The target is a thioredoxin domain-containing protein from Dothideomycetes: MAQPIPIQSPLHLRALLSSTPVVVADFHATWCGPCHAIAPIFSQLSTTNSTPSSIVFVKIDVDAQKEIAREYGVSAMPTFLVFKEGTVVETVRGANVPALKVVVERARAWGEEISRAKKSREEERKKAEETKKSGEGEEVKGEETTVSGSYGISKGSGWKMSLS

The starting binder is a nanobody: QVQLQESGGGLVQAGGSLRLSCAASRSNLSIYKTNWYRQPPGMQRELVATIYSNGKTEYADSVKGRFTISRDRARNTVYLQMNSLKPEDTGVYYCNAGIYDASLGLVRDYWGQGTQVTVSS

Predicted starting complex, target first:
Amino acid sequence: MAQPIPIQSPLHLRALLSSTPVVVADFHATWCGPCHAIAPIFSQLSTTNSTPSSIVFVKIDVDAQKEIAREYGVSAMPTFLVFKEGTVVETVRGANVPALKVVVERARAWGEEISRAKKSREEERKKAEETKKSGEGEEVKGEETTVSGSYGISKGSGWKMSLS
Amino acid sequence: QVQLQESGGGLVQAGGSLRLSCAASRSNLSIYKTNWYRQPPGMQRELVATIYSNGKTEYADSVKGRFTISRDRARNTVYLQMNSLKPEDTGVYYCNAGIYDASLGLVRDYWGQGTQVTVSS
């Protein structure tokens, strides 16, 4: 069961943001009545939609994580933030179940799209490396070779394509 | 719409006492918690004391045993009794409350304007 991950520190959140295409965060407090009312729905959405390579769900206790709450300007609970590749792209404030479901559906689609794009780029990189390795038969002469800016560049030197 | 008003600040000598008050502008509020914060000169705002709707209280270590937070439900007012004051207690004291907004299904933070407390040696 992929329950929401309790965030334990700012570094914990940053690690998840850097490793996961989409993160959906529930900012809550133990004394917050509306937070308790919507928590079961958020847990169900997490169980239904979590995929580690695409989208994960986290929960952030604003009293335990004051620095994180301050960083993202959270002054009302519950607040739900959707991070797309580490950047906040959606905000839902309050125990608004219909709005939360819509945002999570969108977030899941973004996570799947990003995950597919990463998979495609990794396959292209592996093919380029295999081609380059099988073509190693000549000594490096020290001449510079410039490759124009097309995707799928086969050079393995210090400006390899990485991100998206 | 909701306003919090602090009062009771002032100048006091070390060892003295002050009682701060935080009054909400309306009755019939569902207040989940009330905090006192302070901002010493040149420093970040820091939490001093909390009272929850169930009466539970919490205090910063630096004020335990000297400060007491309490509530008068009839007057819709929260107090901070400050005893054995020290120069390091100097700062602007802010009242902050988490109040339920039924129309949005959330608890929103409200802040007072602050009241100055100056403790001279």

The site centers on target W31, P34 and the loop residues around M77 and A95. Binder Y32, K33 and Y52 gather around target W31, with K33 also forming a salt bridge to target D63. The binder's CDR3 loop makes backbone hydrogen bonds to target S75, M77 and A95. Numbering is sequential along each chain, not by an antibody scheme, and every swap is in the binder. However plausible, all structures and binding effects here are computed, not measured.

Design 1 swaps Y to I at position 32 and L to N at position 104. Predicted outcome: a large loss of affinity. Binder Y32 rests against target W31, G33 and P34, while binder L104 only grazes the target. Losing the ring may be the greater cost, but the variant cannot be placed reliably. The start remains the incumbent.

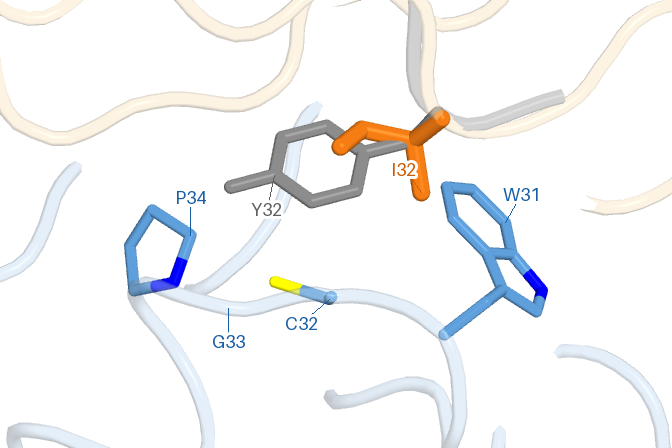
Y to I at position 32, old side chain gray and new orange, with target W31, G33 and P34 in blue. Dashes in these pictures mark polar contacts in a single prediction; the text follows the consensus of the predictions, so the two can differ.

Provided design 2's swaps are present, Y to F at position 100, L to R at position 104 and G to W at position 105, the modelled hold tightens greatly. Binder W105 keeps the backbone bond to target A95 and adds packing on target P34, A37 and A95. Contacts at the other two positions are unchanged, but no swap is isolated. All three carry forward.

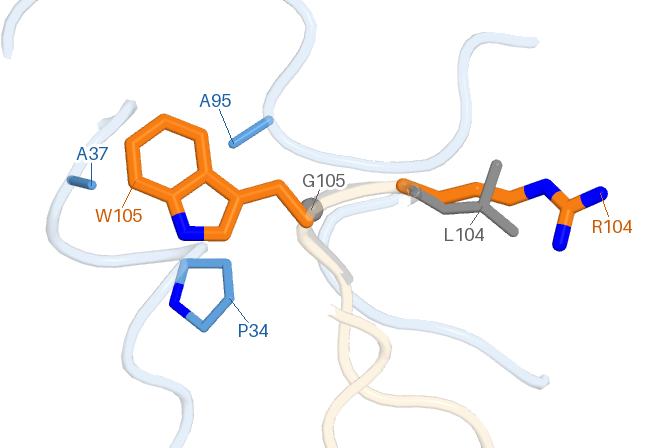
G to W at position 105 and L to R at position 104, with target P34, A37 and A95.

Grafting Y to M at position 32 and G to F at position 98 onto the incumbent, in design 3, improves its predicted grip. Binder M32 keeps only the contact with target W31. Binder F98 reaches target W31 and M77 where glycine had no steady contact, plausibly filling a hydrophobic gap, and binder R108 now meets target A76. This becomes the incumbent.

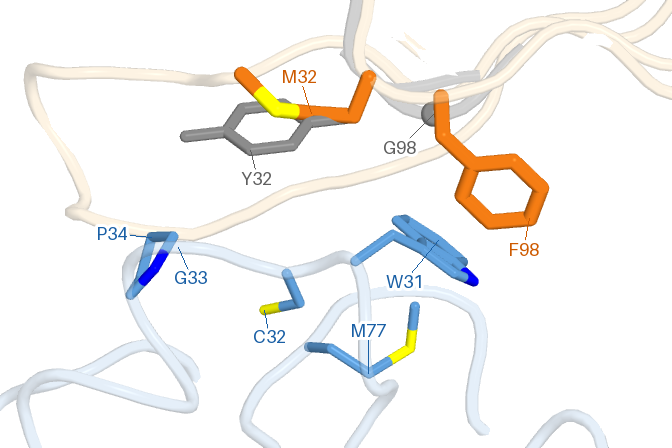
Y to M at position 32 and G to F at position 98, with target W31 and M77.

In design 4, L to G at position 106, V to R at position 107 and R to K at position 108 make a far looser predicted binder. The original residues cover target W31, C32, P34, A76, R93 and G94. No dependable pose emerges, but removing leucine and putting charge on a nonpolar patch could both hurt.

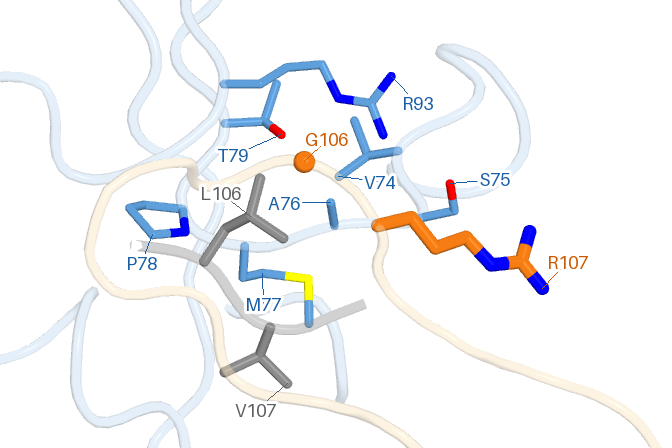
V to R at position 107 and L to G at position 106, overlaid on the incumbent's pose near target A76, M77 and R93.

If design 5 introduces F to Q at position 100, L to F at position 106 and V to F at position 107, predicted binding weakens sharply. Binder Q100 only brushes target P34, and position 106 loses target R93. Binder R108 leaves target A76 as binder D109 settles against target S75. Position 107 keeps its contacts, so thinner packing elsewhere may contribute.

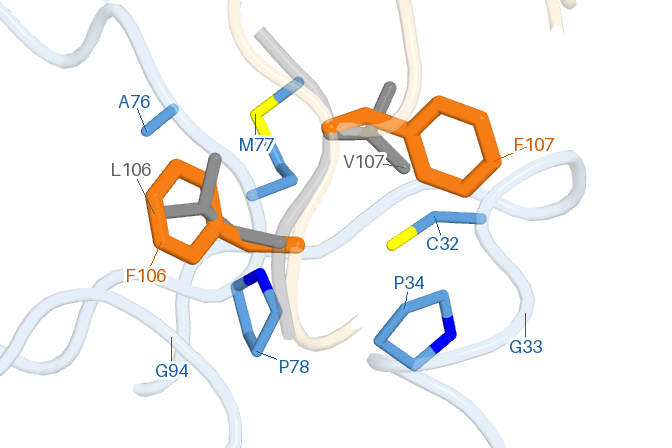
V to F at position 107 and L to F at position 106, with target P34, A76 and M77.

Design 6 swaps F to D at position 98. Predicted outcome: a large loss of affinity. Aspartate still touches target W31 but loses target M77. This lone swap shows that the position matters, probably because a short, charged side chain is costly to bury against tryptophan and methionine.

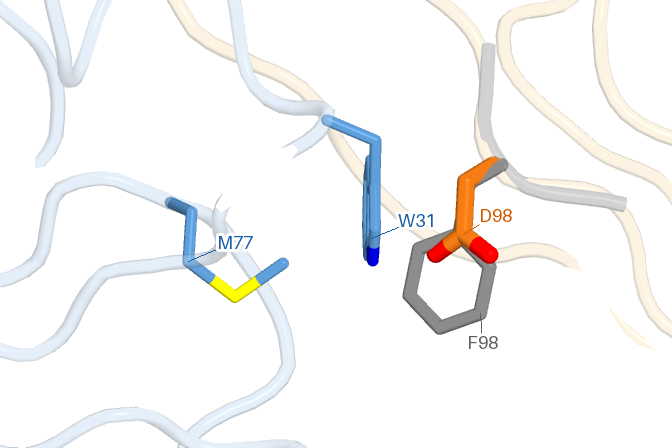
F to D at position 98, with target W31 and M77.

With F to L at position 98, W to D at position 105 and L to V at position 106, design 7's modelled hold loosens greatly. Each swap shrinks a side chain that lies against the target, and one adds charge. Lost hydrophobic coverage is a reasonable guess, though the new contacts are too uncertain to read.

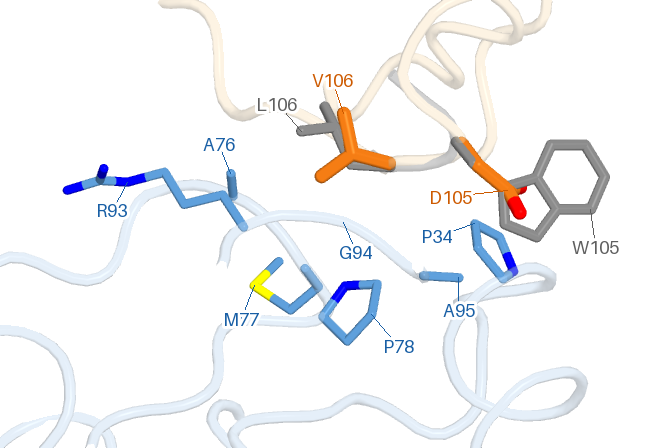
L to V at position 106 and W to D at position 105, with target P34, A76 and A95.

Grafting L to Y at position 106 and V to F at position 107 onto the incumbent, in design 8, greatly loosens its predicted grip. Both positions keep their partners, and binder D109 gains packing on target S75, so the contacts do not explain the drop. As in design 5, two rings here may be too bulky.

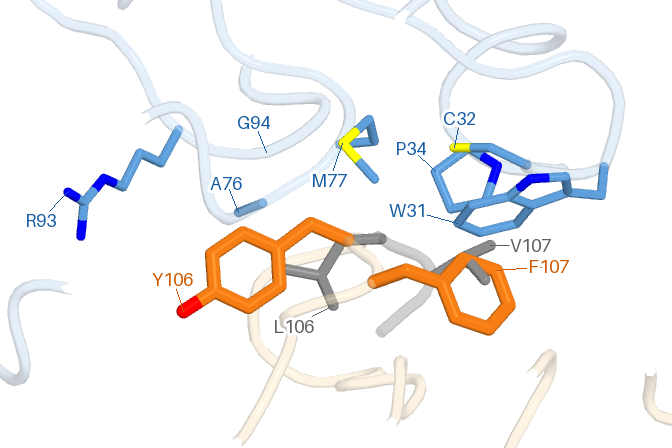
V to F at position 107 and L to Y at position 106, with target W31, M77 and R93.

In design 9, W to V at position 105 leaves the binder neither tighter nor looser by prediction. Valine gives up target P34 but keeps both the packing and the backbone bond with target A95. The large ring appears dispensable, though the incumbent retains it.

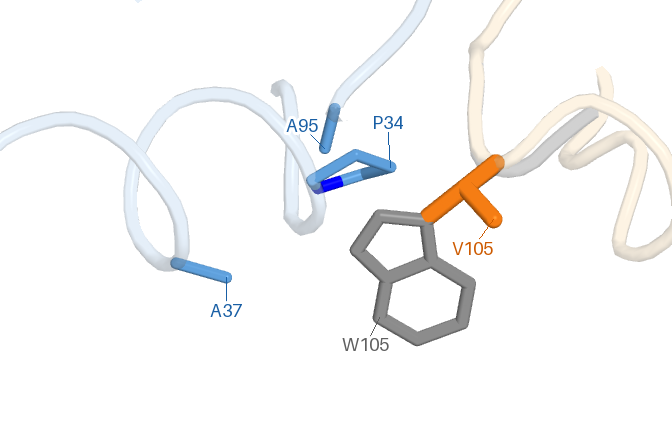
W to V at position 105, with target P34, A37 and A95.

If design 10 introduces F to E at position 98, W to F at position 105 and L to F at position 106, binding is expected to weaken sharply. The variant has no trustworthy pose. An acid replacing the ring against target W31 and M77 echoes design 6, although the other swaps may share the cost.

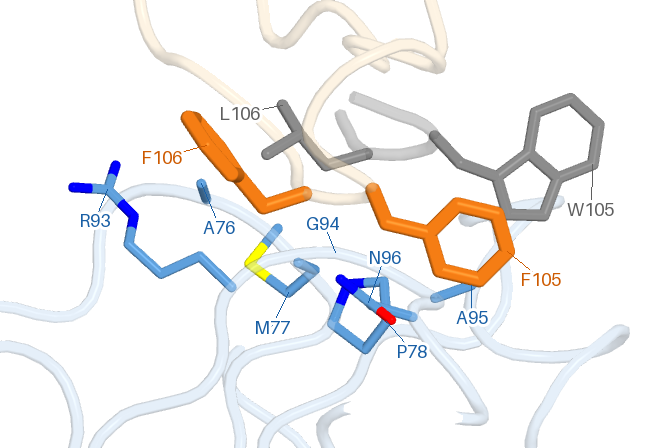
W to F at position 105 and L to F at position 106, overlaid on the incumbent's pose near target A76, R93 and A95.

Design 11 swaps W to Y at position 105. Predicted outcome: about the same affinity. Tyrosine preserves the contacts with target P34 and A95 and also reaches target A37. That extra touch seems to add little, and the incumbent stands.

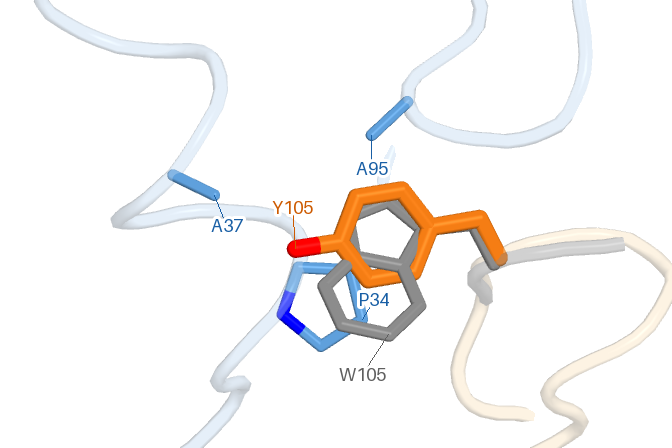
W to Y at position 105, with target P34, A37 and A95.

Provided K to L at position 33 and F to Y at position 98 are present, as in design 12, the modelled hold loosens greatly. Binder L33 still meets target W31 but cannot form the salt bridge to target D63. Binder Y98 keeps target W31 and M77, yet the pose shifts. The lost charge pair, the added hydroxyl or both could be responsible.

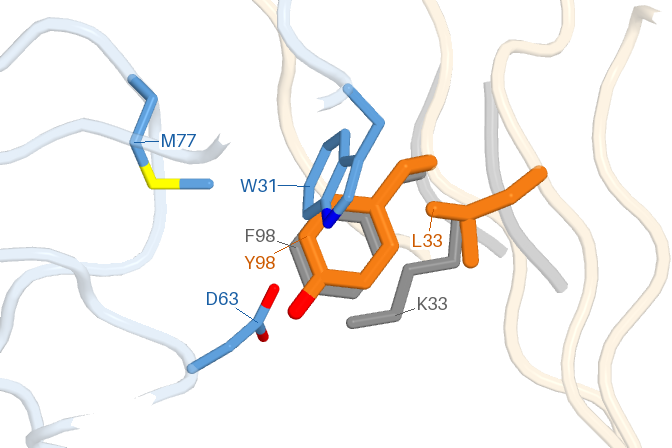
F to Y at position 98 and K to L at position 33, with target W31, D63 and M77.

Grafting Y to F at position 52, K to R at position 56 and W to G at position 105 onto the incumbent, in design 13, leaves its predicted grip about unchanged. Binder F52 stays against target W31, and position 56 has no steady contact either way. Binder G105 loses packing but keeps the backbone bond to target A95, which cautions against crediting tryptophan for design 2. None carries forward.

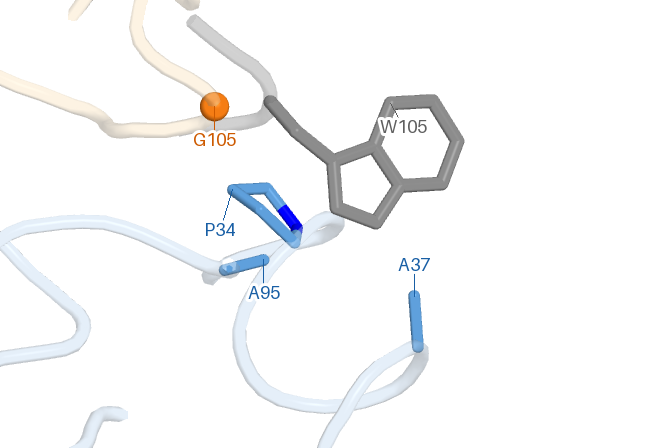
W to G at position 105, with target P34, A37 and A95.

In design 14, D to E at position 109 makes a tighter predicted binder. The incumbent's aspartate only skims target S75, whereas glutamate packs against it and forms a backbone hydrogen bond, while binder R108 leaves target A76. The charge is the same, so the longer side chain may simply fit better. This becomes the incumbent.

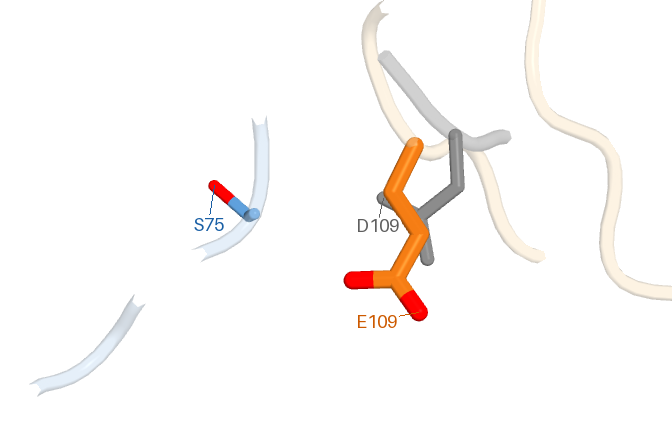
D to E at position 109, with target S75.

If design 15 introduces F to W at position 100, R to K at position 104 and E to D at position 109, predicted binding weakens sharply. Binder D109 keeps the backbone bond to target S75 but loses the packing, and binder R108 returns to target A76. Binder W100 still meets target P34, and position 104 stays peripheral. Undoing design 14 probably contributes, and the larger ring may too.

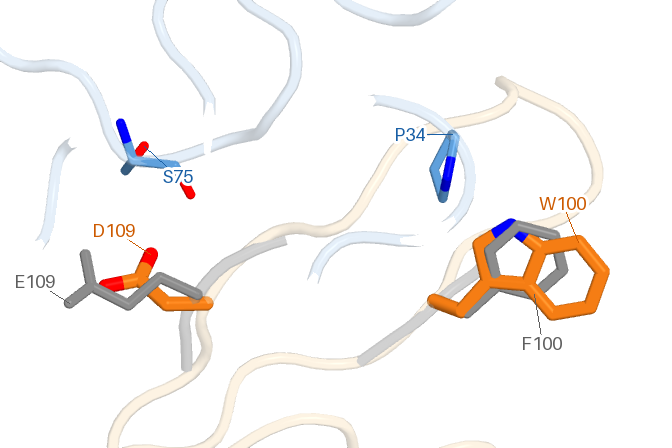
E to D at position 109 and F to W at position 100, with target P34 and S75.

Design 16 swaps K to V at position 33, F to W at position 100 and R to V at position 104. Predicted outcome: a large loss of affinity. The salt bridge to target D63 disappears while the other contacts persist. That points toward binder K33, as in design 12, but binder W100 also appears in design 15, so the cause remains unresolved.

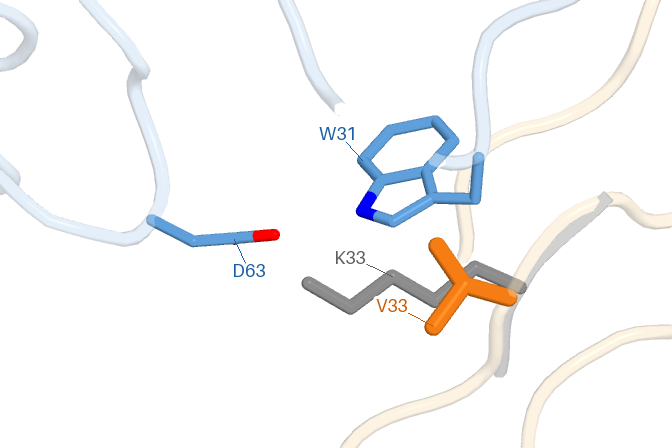
K to V at position 33, with target W31 and D63.

The best overall is design 14, which combines its own swap with those of designs 2 and 3. It has a confidently modelled interface and is predicted to bind far better than the start.

Its sequence: QVQLQESGGGLVQAGGSLRLSCAASRSNLSIMKTNWYRQPPGMQRELVATIYSNGKTEYADSVKGRFTISRDRARNTVYLQMNSLKPEDTGVYYCNAFIFDASRWLVREYWGQGTQVTVSS

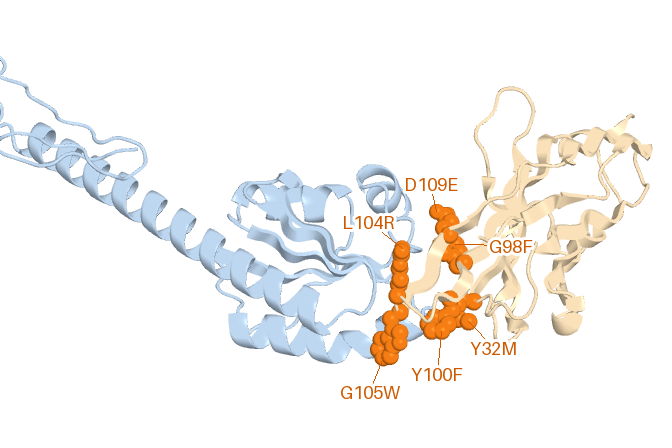
The final complex, target pale blue and binder pale orange, with side chains that differ from the start as orange spheres.

The predictions favor a hydrophobic cover over target W31, P34 and M77, supplied by binder M32, Y or F at 52, F98, F100 and V107, with binder L106 against target A76, R93 and G94. Around it, they favor binder K33 paired with target D63, binder E109 against target S75, and backbone bonds from binder positions 105, 107 and 109. Position 105 is permissive, with W, Y, V and, alongside other swaps, G faring alike.

The clearest thing to avoid is an acid at binder position 98. On the less direct evidence of combined swaps, the predictions also disfavor losing lysine at 33, tryptophan at 100, and trading the aliphatic pair at 106 and 107 for two rings or for glycine and arginine.